Designing a minibinder against a DUF2190 family protein

The target is a DUF2190 family protein from Aestuariivirga sp.: MNNFVHEGHFLEVTAPYDVTSGDGLLRGALFGIATSWARQGETVSISTAGVFDLKRETDEHWEVGEPIYWDDAGKRFTREAKGAVMVGVAVSHTRGQDHPWVRGKLIGHAALQESRNDPT

The starting binder, our first parent sequence: ESLPELAERAIRRLREKGHLDAARAFREEFEFSGNINAAYKAAAAEIDDEGDKSEIFDMIKRAQ

Here is the predicted structure of the unmutated complex.
Amino acid sequence: MNNFVHEGHFLEVTAPYDVTSGDGLLRGALFGIATSWARQGETVSISTAGVFDLKRETDEHWEVGEPIYWDDAGKRFTREAKGAVMVGVAVSHTRGQDHPWVRGKLIGHAALQESRNDPT
Amino acid sequence: ESLPELAERAIRRLREKGHLDAARAFREEFEFSGNINAAYKAAAAEIDDEGDKSEIFDMIKRAQ
Repeated sequence: MNNFVHEGHFLEVTAPYDVTSGDGLLRGALFGIATSWARQGETVSISTAGVFDLKRETDEHWEVGEPIYWDDAGKRFTREAKGAVMVGVAVSHTRGQDHPWVRGKLIGHAALQESRNDPT
Repeated sequence: ESLPELAERAIRRLREKGHLDAARAFREEFEFSGNINAAYKAAAAEIDDEGDKSEIFDMIKRAQ
């Protein structure tokens, strides 16, 4: 096969902002988890596949199968779809207030979810 | 250099720069989680000076 390059699980991208390892990185429709520390403008490898423990606010809860969004303005994972992009799906229930993460499987990209509902 | 040694070096540098709240936040988070990325972020939230923030970022990045 002459057009195969690689599996695409890891992609090298120019960091659009400073990242530490484990941070979410959104660039257009690409989303992944940074594998290392990189300054804005440096090349960094992102993992676009896999299951990760993703930092959450302790008042946000997921059930298995619920979507996980990336709020790029706040650089955080959230339950809130408005102003955010879907990047993963919860694979376990969140438990307690002292576990500040949600276990999620990445969908391999950022799925832009446009609101078609009335605002407000 | 071990992660605890790196963390102590970062905390010392923050104190030298006068960022005492950031140094405390770094230590508290690192002692809680053992996660130097979380410790940096906790400290960075207490630092207004972008140059000082960048120096600590680069210190940790270079050590990894």

All structures here are computed rather than measured, so every effect on binding is a prediction.

1. Basically, mutating the binder's phenylalanine 57 to leucine and isoleucine 60 to lysine pushes predicted binding downward. In the parent, both helix 4 residues rest against target Trp37, and Phe57 also reaches the target's Asp18, Val19, Ala38 and Arg39. The variant cannot be placed reliably on the target. Losing a ring and adding a charge plausibly spoils this nonpolar packing, though the two effects cannot be separated.

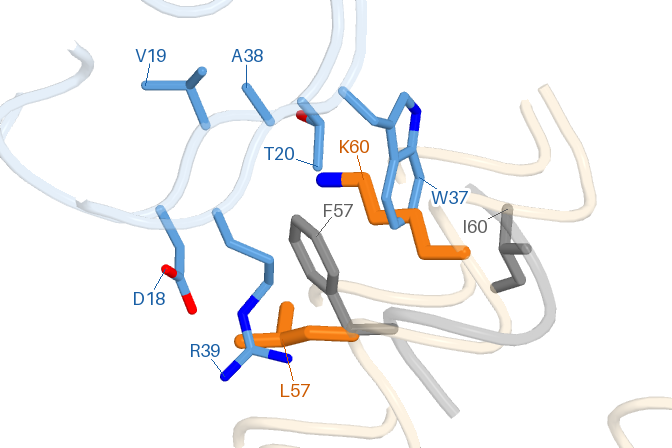
Phenylalanine 57 to leucine and isoleucine 60 to lysine are overlaid on the parent's pose near target Trp37 and Arg39, with old side chains gray, new ones orange and target residues blue. Each close-up shows one of several predicted models, with close polar atoms joined by dashes; a bond that most other predictions lack is treated as absent in the text.

2. If the binder changes tyrosine 40 to tryptophan, phenylalanine 57 to glutamine and isoleucine 60 to lysine, the complex is expected to form less readily. All three original side chains touch target Trp37, and no dependable arrangement emerges after the change. Two polar replacements may be poor company for that broad indole ring, but no single mutation can take the blame.

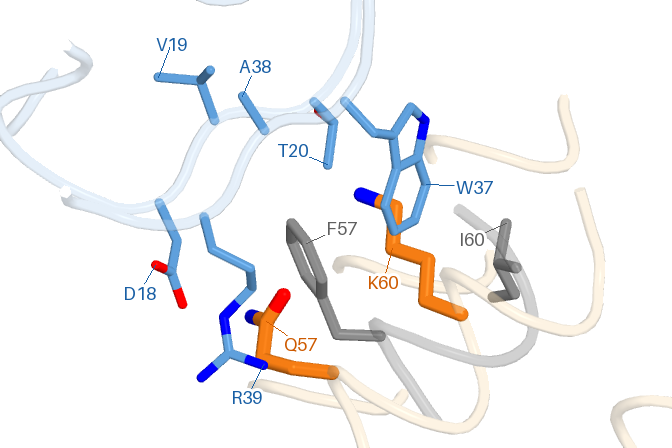
Phenylalanine 57 to glutamine and isoleucine 60 to lysine are overlaid on the parent's pose near target Val19, Trp37 and Arg39.

3. We try asparagine 37 to aspartate; modelled binding drops. The binder's Asn37, on helix 3, lies against target Thr20 and hydrogen bonds to the target's Trp37 and Ser21, including the serine's backbone. With aspartate, the binder's position becomes uncertain. Its carboxylate cannot donate a hydrogen bond, and burying the charge is probably costly.

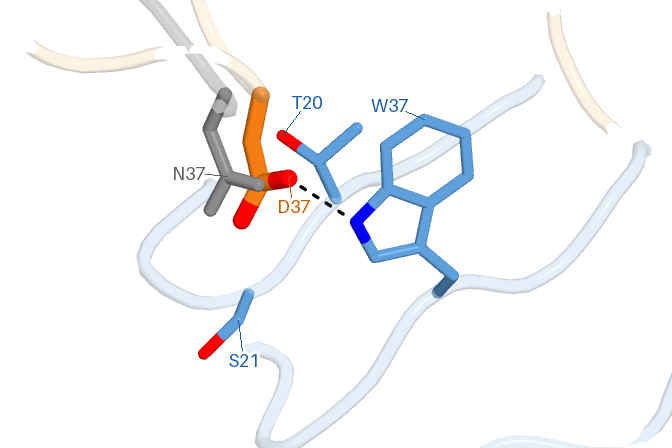
Asparagine 37 to aspartate is shown with target Thr20, Ser21 and Trp37.

4. The lysine 61 to threonine variant is predicted to bind worse. Lys61, on helix 4, lies against target Trp37 and forms a salt bridge with target Glu42. The variant has no convincing docked structure, perhaps because short, neutral threonine offers neither the reach nor the charge.

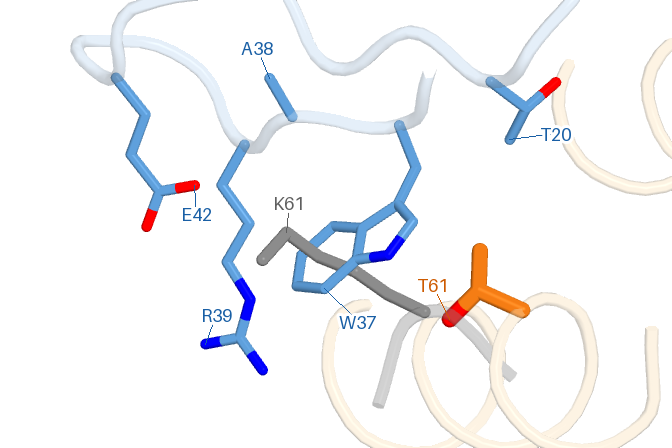
Lysine 61 to threonine is shown with target Trp37 and Glu42.

5. Substituting aspartate 58 to alanine and isoleucine 60 to glycine reduces computed affinity. The pair removes a salt bridge to target Arg39 and a side chain touching target Trp37, leaving the binding mode unclear. Glycine may also loosen helix 4. Either mutation could be responsible.

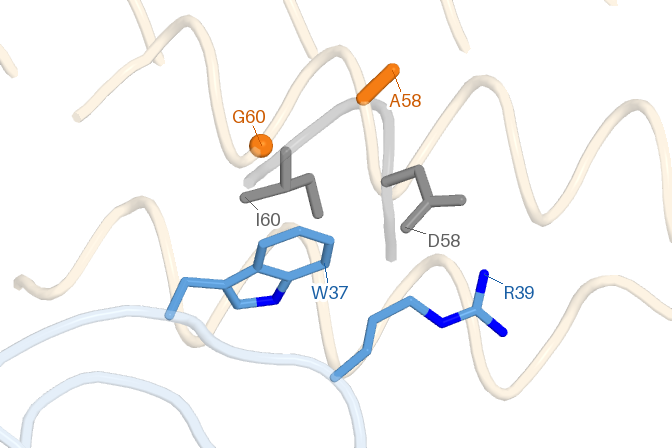
Aspartate 58 to alanine and isoleucine 60 to glycine appear beside target Trp37 and Arg39.

6. Basically, serine 33 to tryptophan leaves predicted binding about where it is. Ser33, on helix 2, has no lasting contact with the target, whereas tryptophan reaches the target's Asp98, His99, Pro100 and Trp101. The contacts do not explain why the added surface brings no clear gain. The starting design remains the parent sequence.

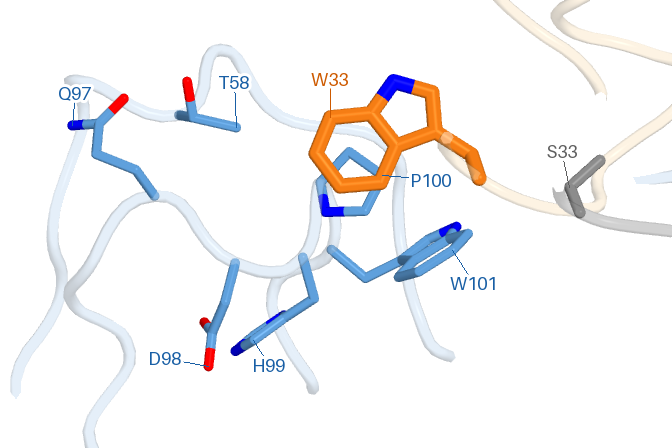
Serine 33 to tryptophan is shown with target Asp98, His99, Pro100 and Trp101.

7. If the binder combines serine 33 to tryptophan with lysine 61 to arginine, the complex is expected to form more readily. Trp33 now meets the target's Thr58, His99 and Pro100. Arg61 keeps lysine's contacts with target Trp37 and Glu42, while binder Phe57 loses touch with target Asp18 and Val19. Since tryptophan alone is neutral, arginine appears to help in its company, although its unchanged partners do not show how. This variant becomes the parent sequence.

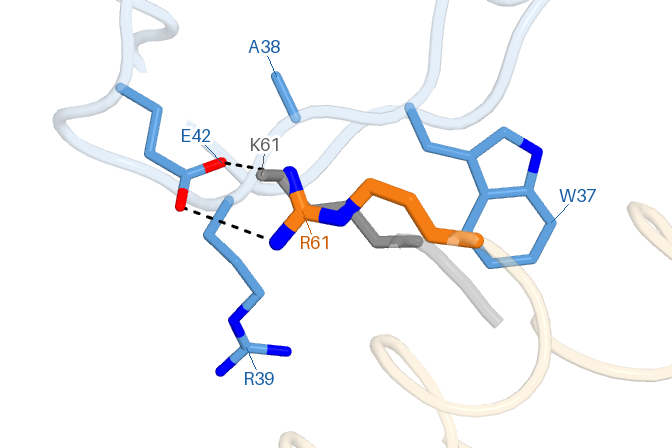
Lysine 61 to arginine is shown with target Trp37 and Glu42.

8. We try asparagine 37 to serine; modelled binding drops sharply. The amide that hydrogen bonds to target Ser21 and Trp37 gives way to a shorter hydroxyl side chain, and no trustworthy complex results. In this parent, at least, serine seems unable to stand in for asparagine.

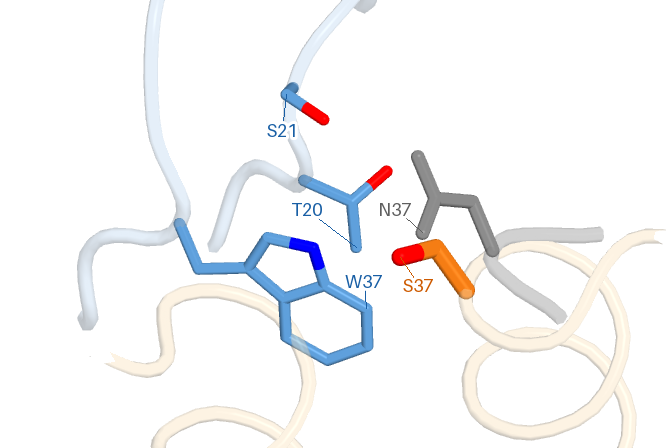
Asparagine 37 to serine is overlaid on the parent's pose beside target Thr20, Ser21 and Trp37.

9. The isoleucine 60 to phenylalanine variant is predicted to bind worse. Ile60 sits against target Trp37, and with phenylalanine the binder finds no well-defined position. Both side chains are hydrophobic, so the likely problem is shape: a larger, rigid ring may not fit where branched isoleucine does.

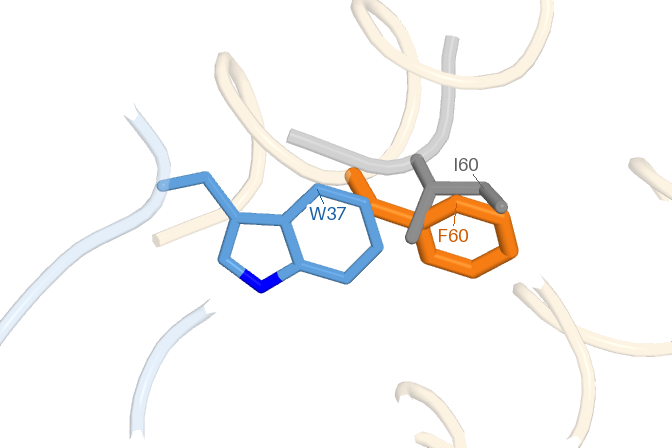
Isoleucine 60 to phenylalanine is shown with target Trp37.

10. Substituting asparagine 37 to serine, alanine 38 to phenylalanine and arginine 61 to lysine enhances computed affinity. Binder Ser37 keeps hydrogen bonds to the target's Ser21 backbone and Trp37, while Phe38, on helix 3, makes no consistent target contact. Lys61 retains the bridge to target Glu42 and touches target Ala38 and Arg39 as well as Trp37. Binder Phe57 regains target Asp18 and Val19, and binder Trp33 trades target Thr58 and His99 for Trp101. Serine alone is very costly in variant 8, so its effect evidently depends on one or both companion mutations. All three carry forward.

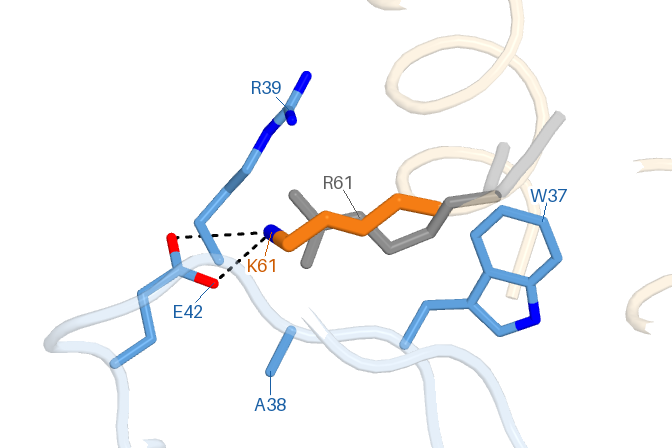
Arginine 61 to lysine is shown with target Trp37, Ala38, Arg39 and Glu42.

11. Basically, serine 37 to lysine, phenylalanine 57 to tyrosine and glutamine 64 to leucine push predicted binding far downward. In the parent, Ser37 hydrogen bonds to target Ser21 and Trp37, Phe57 spans target residues 18 to 20 and 37 to 39, and the terminal Gln64 only grazes target Trp37. The variant's placement is unresolved. A long lysine or an added ring hydroxyl could crowd these sites, but neither is tested alone.

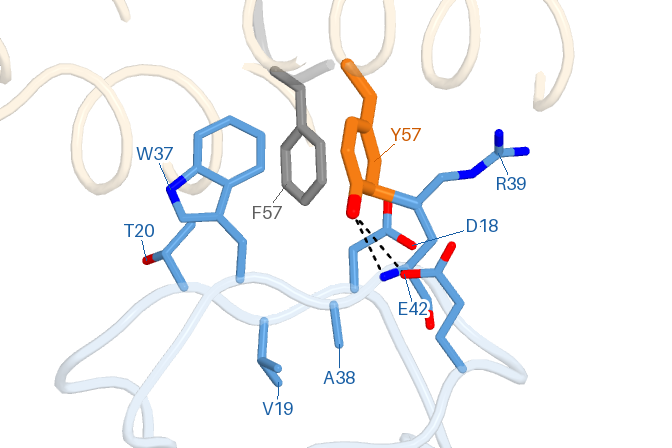
Phenylalanine 57 to tyrosine is shown with target Val19, Trp37, Ala38 and Arg39.

12. If the binder changes tyrosine 40 to leucine and isoleucine 60 to threonine, the complex is expected to form much less readily. The original residues contact target Trp37 from helices 3 and 4, and the variant no longer docks convincingly. Smaller side chains, one of them polar, probably cover the indole less well.

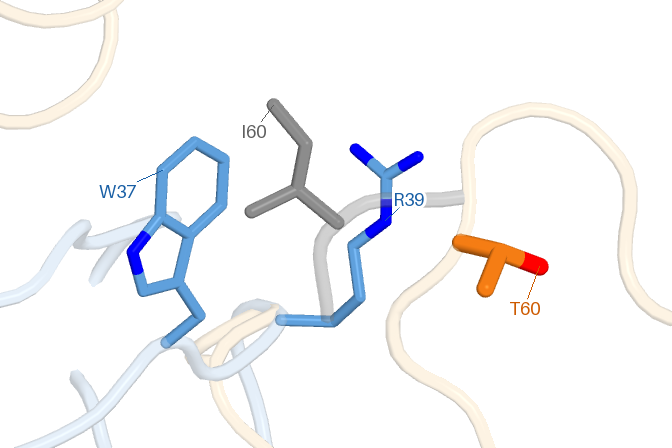
Isoleucine 60 to threonine is overlaid on the parent's pose near target Trp37 and Arg39.

13. We try aspartate 58 to tyrosine; modelled binding rises sharply. The salt bridge to target Arg39 disappears, but tyrosine lies against the target's Arg39 and Glu42 and hydrogen bonds to the glutamate. Charged side chains have nonpolar stems, so a ring tipped with a hydroxyl may suit this pair better than a small acid. Elsewhere, binder Trp33 exchanges target Trp101 for Thr58, and binder Phe38 reaches target Pro100. Binder Ser37 settles against target Thr20, giving up its bonds to Ser21 and Trp37. This becomes the parent sequence.

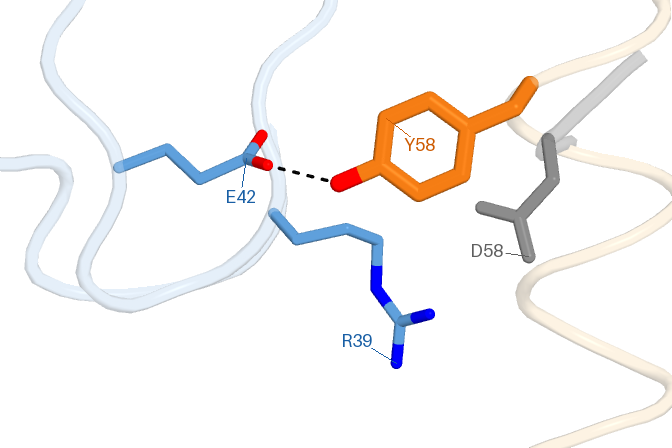
Aspartate 58 to tyrosine is shown with target Arg39 and Glu42.

14. The variant with tyrosine 40 to leucine and lysine 41 to methionine is predicted to bind far worse. Helix 3 loses both its ring against target Trp37 and its salt bridge to target Asp23, and the complex is poorly defined. Leucine at position 40 now features in two large losses, which casts suspicion on it without isolating it.

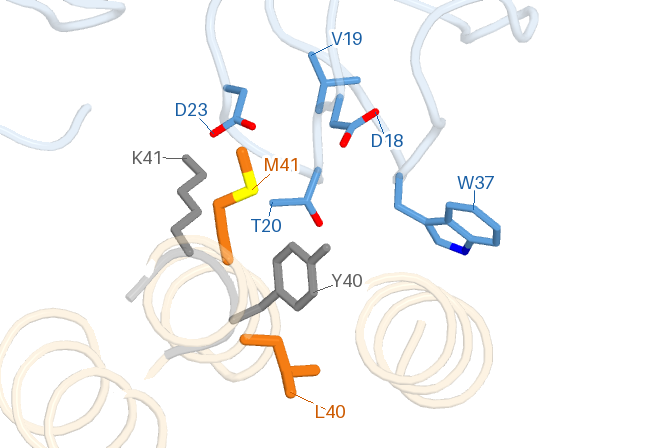
Tyrosine 40 to leucine and lysine 41 to methionine appear beside target Thr20, Asp23 and Trp37.

15. The tryptophan 33 to serine substitution greatly reduces computed affinity. Tryptophan covers the target's Thr58, Asp98 and Pro100, whereas serine keeps only Pro100. Among other shifts, binder Phe32 moves onto that proline, binder Ser37 switches its hydrogen bond from target Thr20 to Trp37, and binder Tyr58 loses its packing against target Glu42. The large ring, neutral in variant 6, thus matters in this parent, plausibly as a second anchor.

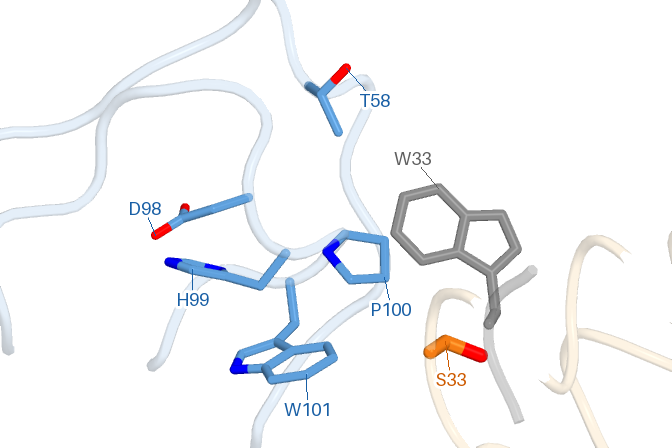
Tryptophan 33 to serine is shown with target Thr58, Asp98 and Pro100.

16. Basically, serine 37 to threonine moves predicted binding neither up nor down. Threonine still touches target Thr20 and adds contact with target Trp37, but the hydrogen bond to Thr20 goes, as does binder Tyr58's packing against target Glu42. These changes may roughly cancel, and the parent keeps serine.

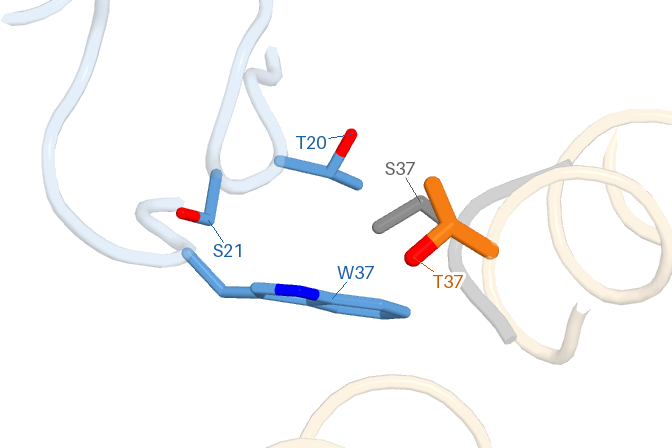
Serine 37 to threonine is shown with target Thr20, Ser21 and Trp37.

17. If the binder changes tyrosine 40 to tryptophan, the complex is expected to form more readily. The partner is still target Trp37, so the gain may come from a broader ring covering it more fully. That suggests the loss in variant 2 owes more to positions 57 and 60, although the parent there is different. Trp40 joins the parent sequence.

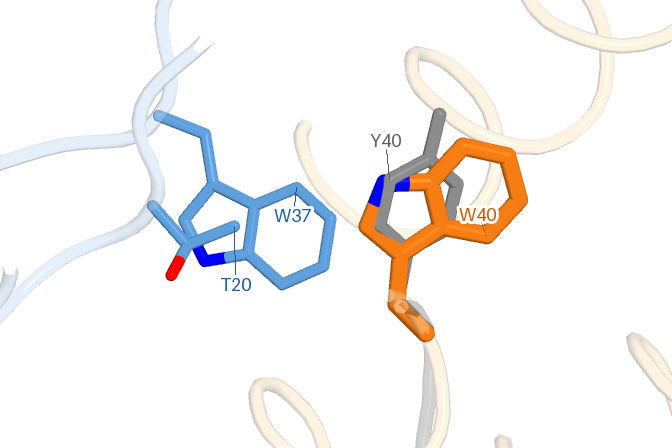
Tyrosine 40 to tryptophan is shown with target Thr20 and Trp37.

18. We try lysine 41 to alanine with glutamate 50 to proline; modelled binding drops steeply. In the parent, Lys41 forms a salt bridge with target Asp23, and Glu50 forms one with target Arg39. The variant lacks both charges and has no reliable binding geometry. Proline could also disturb helix 4, so the cause remains open. The parent stays.

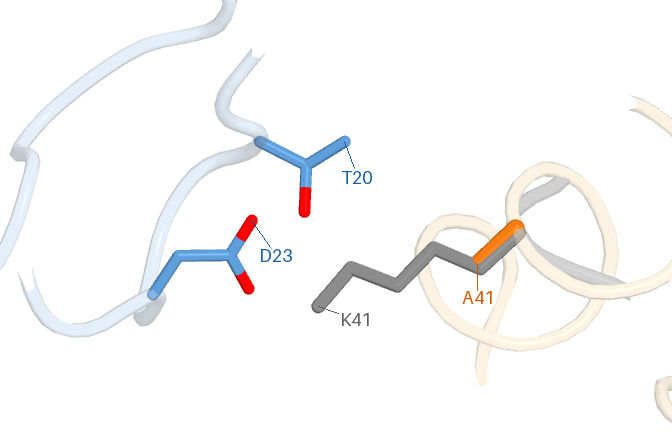
Lysine 41 to alanine is overlaid on the parent's pose beside target Thr20 and Asp23.

The best design overall is variant 17: ESLPELAERAIRRLREKGHLDAARAFREEFEFWGNISFAWKAAAAEIDDEGDKSEIFYMIKRAQ

It carries serine 33 to tryptophan, asparagine 37 to serine, alanine 38 to phenylalanine, tyrosine 40 to tryptophan and aspartate 58 to tyrosine, with position 61 back at lysine. It is predicted to bind far better than the starting design, and its interface is modelled with confidence.

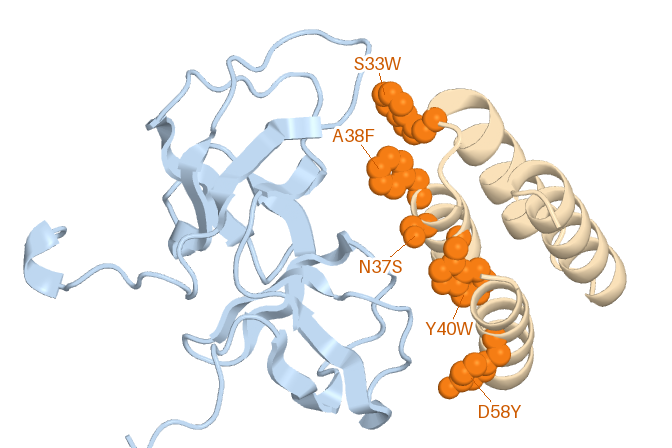
The whole final complex shows the target in pale blue, the binder in pale orange and the side chains that differ from the start as orange spheres.

So what does this target want? The predictions favor surrounding its Trp37 with binder Trp40, Phe57, Ile60 and the long stem of Lys61, which in the final model also hydrogen bonds to that tryptophan's backbone. Arginine can serve at position 61 too. They also favor aromatic residues around target Pro100: binder Trp33, whose value depends on the rest of the sequence, and perhaps binder Phe38, which also reaches target Lys55 and Trp101 but is never tested alone.

Against the target's Arg39 and Glu42, the predictions strongly prefer tyrosine to aspartate at binder position 58. Binder Glu50 and Ser54 supply polar partners for that arginine, and binder Lys41 pairs with target Asp23. Binder position 37, beside target Thr20, suits a small, neutral, polar side chain, with the choice depending on the surrounding sequence.

The predictions argue against aspartate at binder position 37, phenylalanine at 60 and threonine at 61. On the weaker evidence of combined mutations, they also discourage losing the ring at 40, replacing Phe57, putting a polar residue or glycine at 60, and removing the charges at 41 and 50.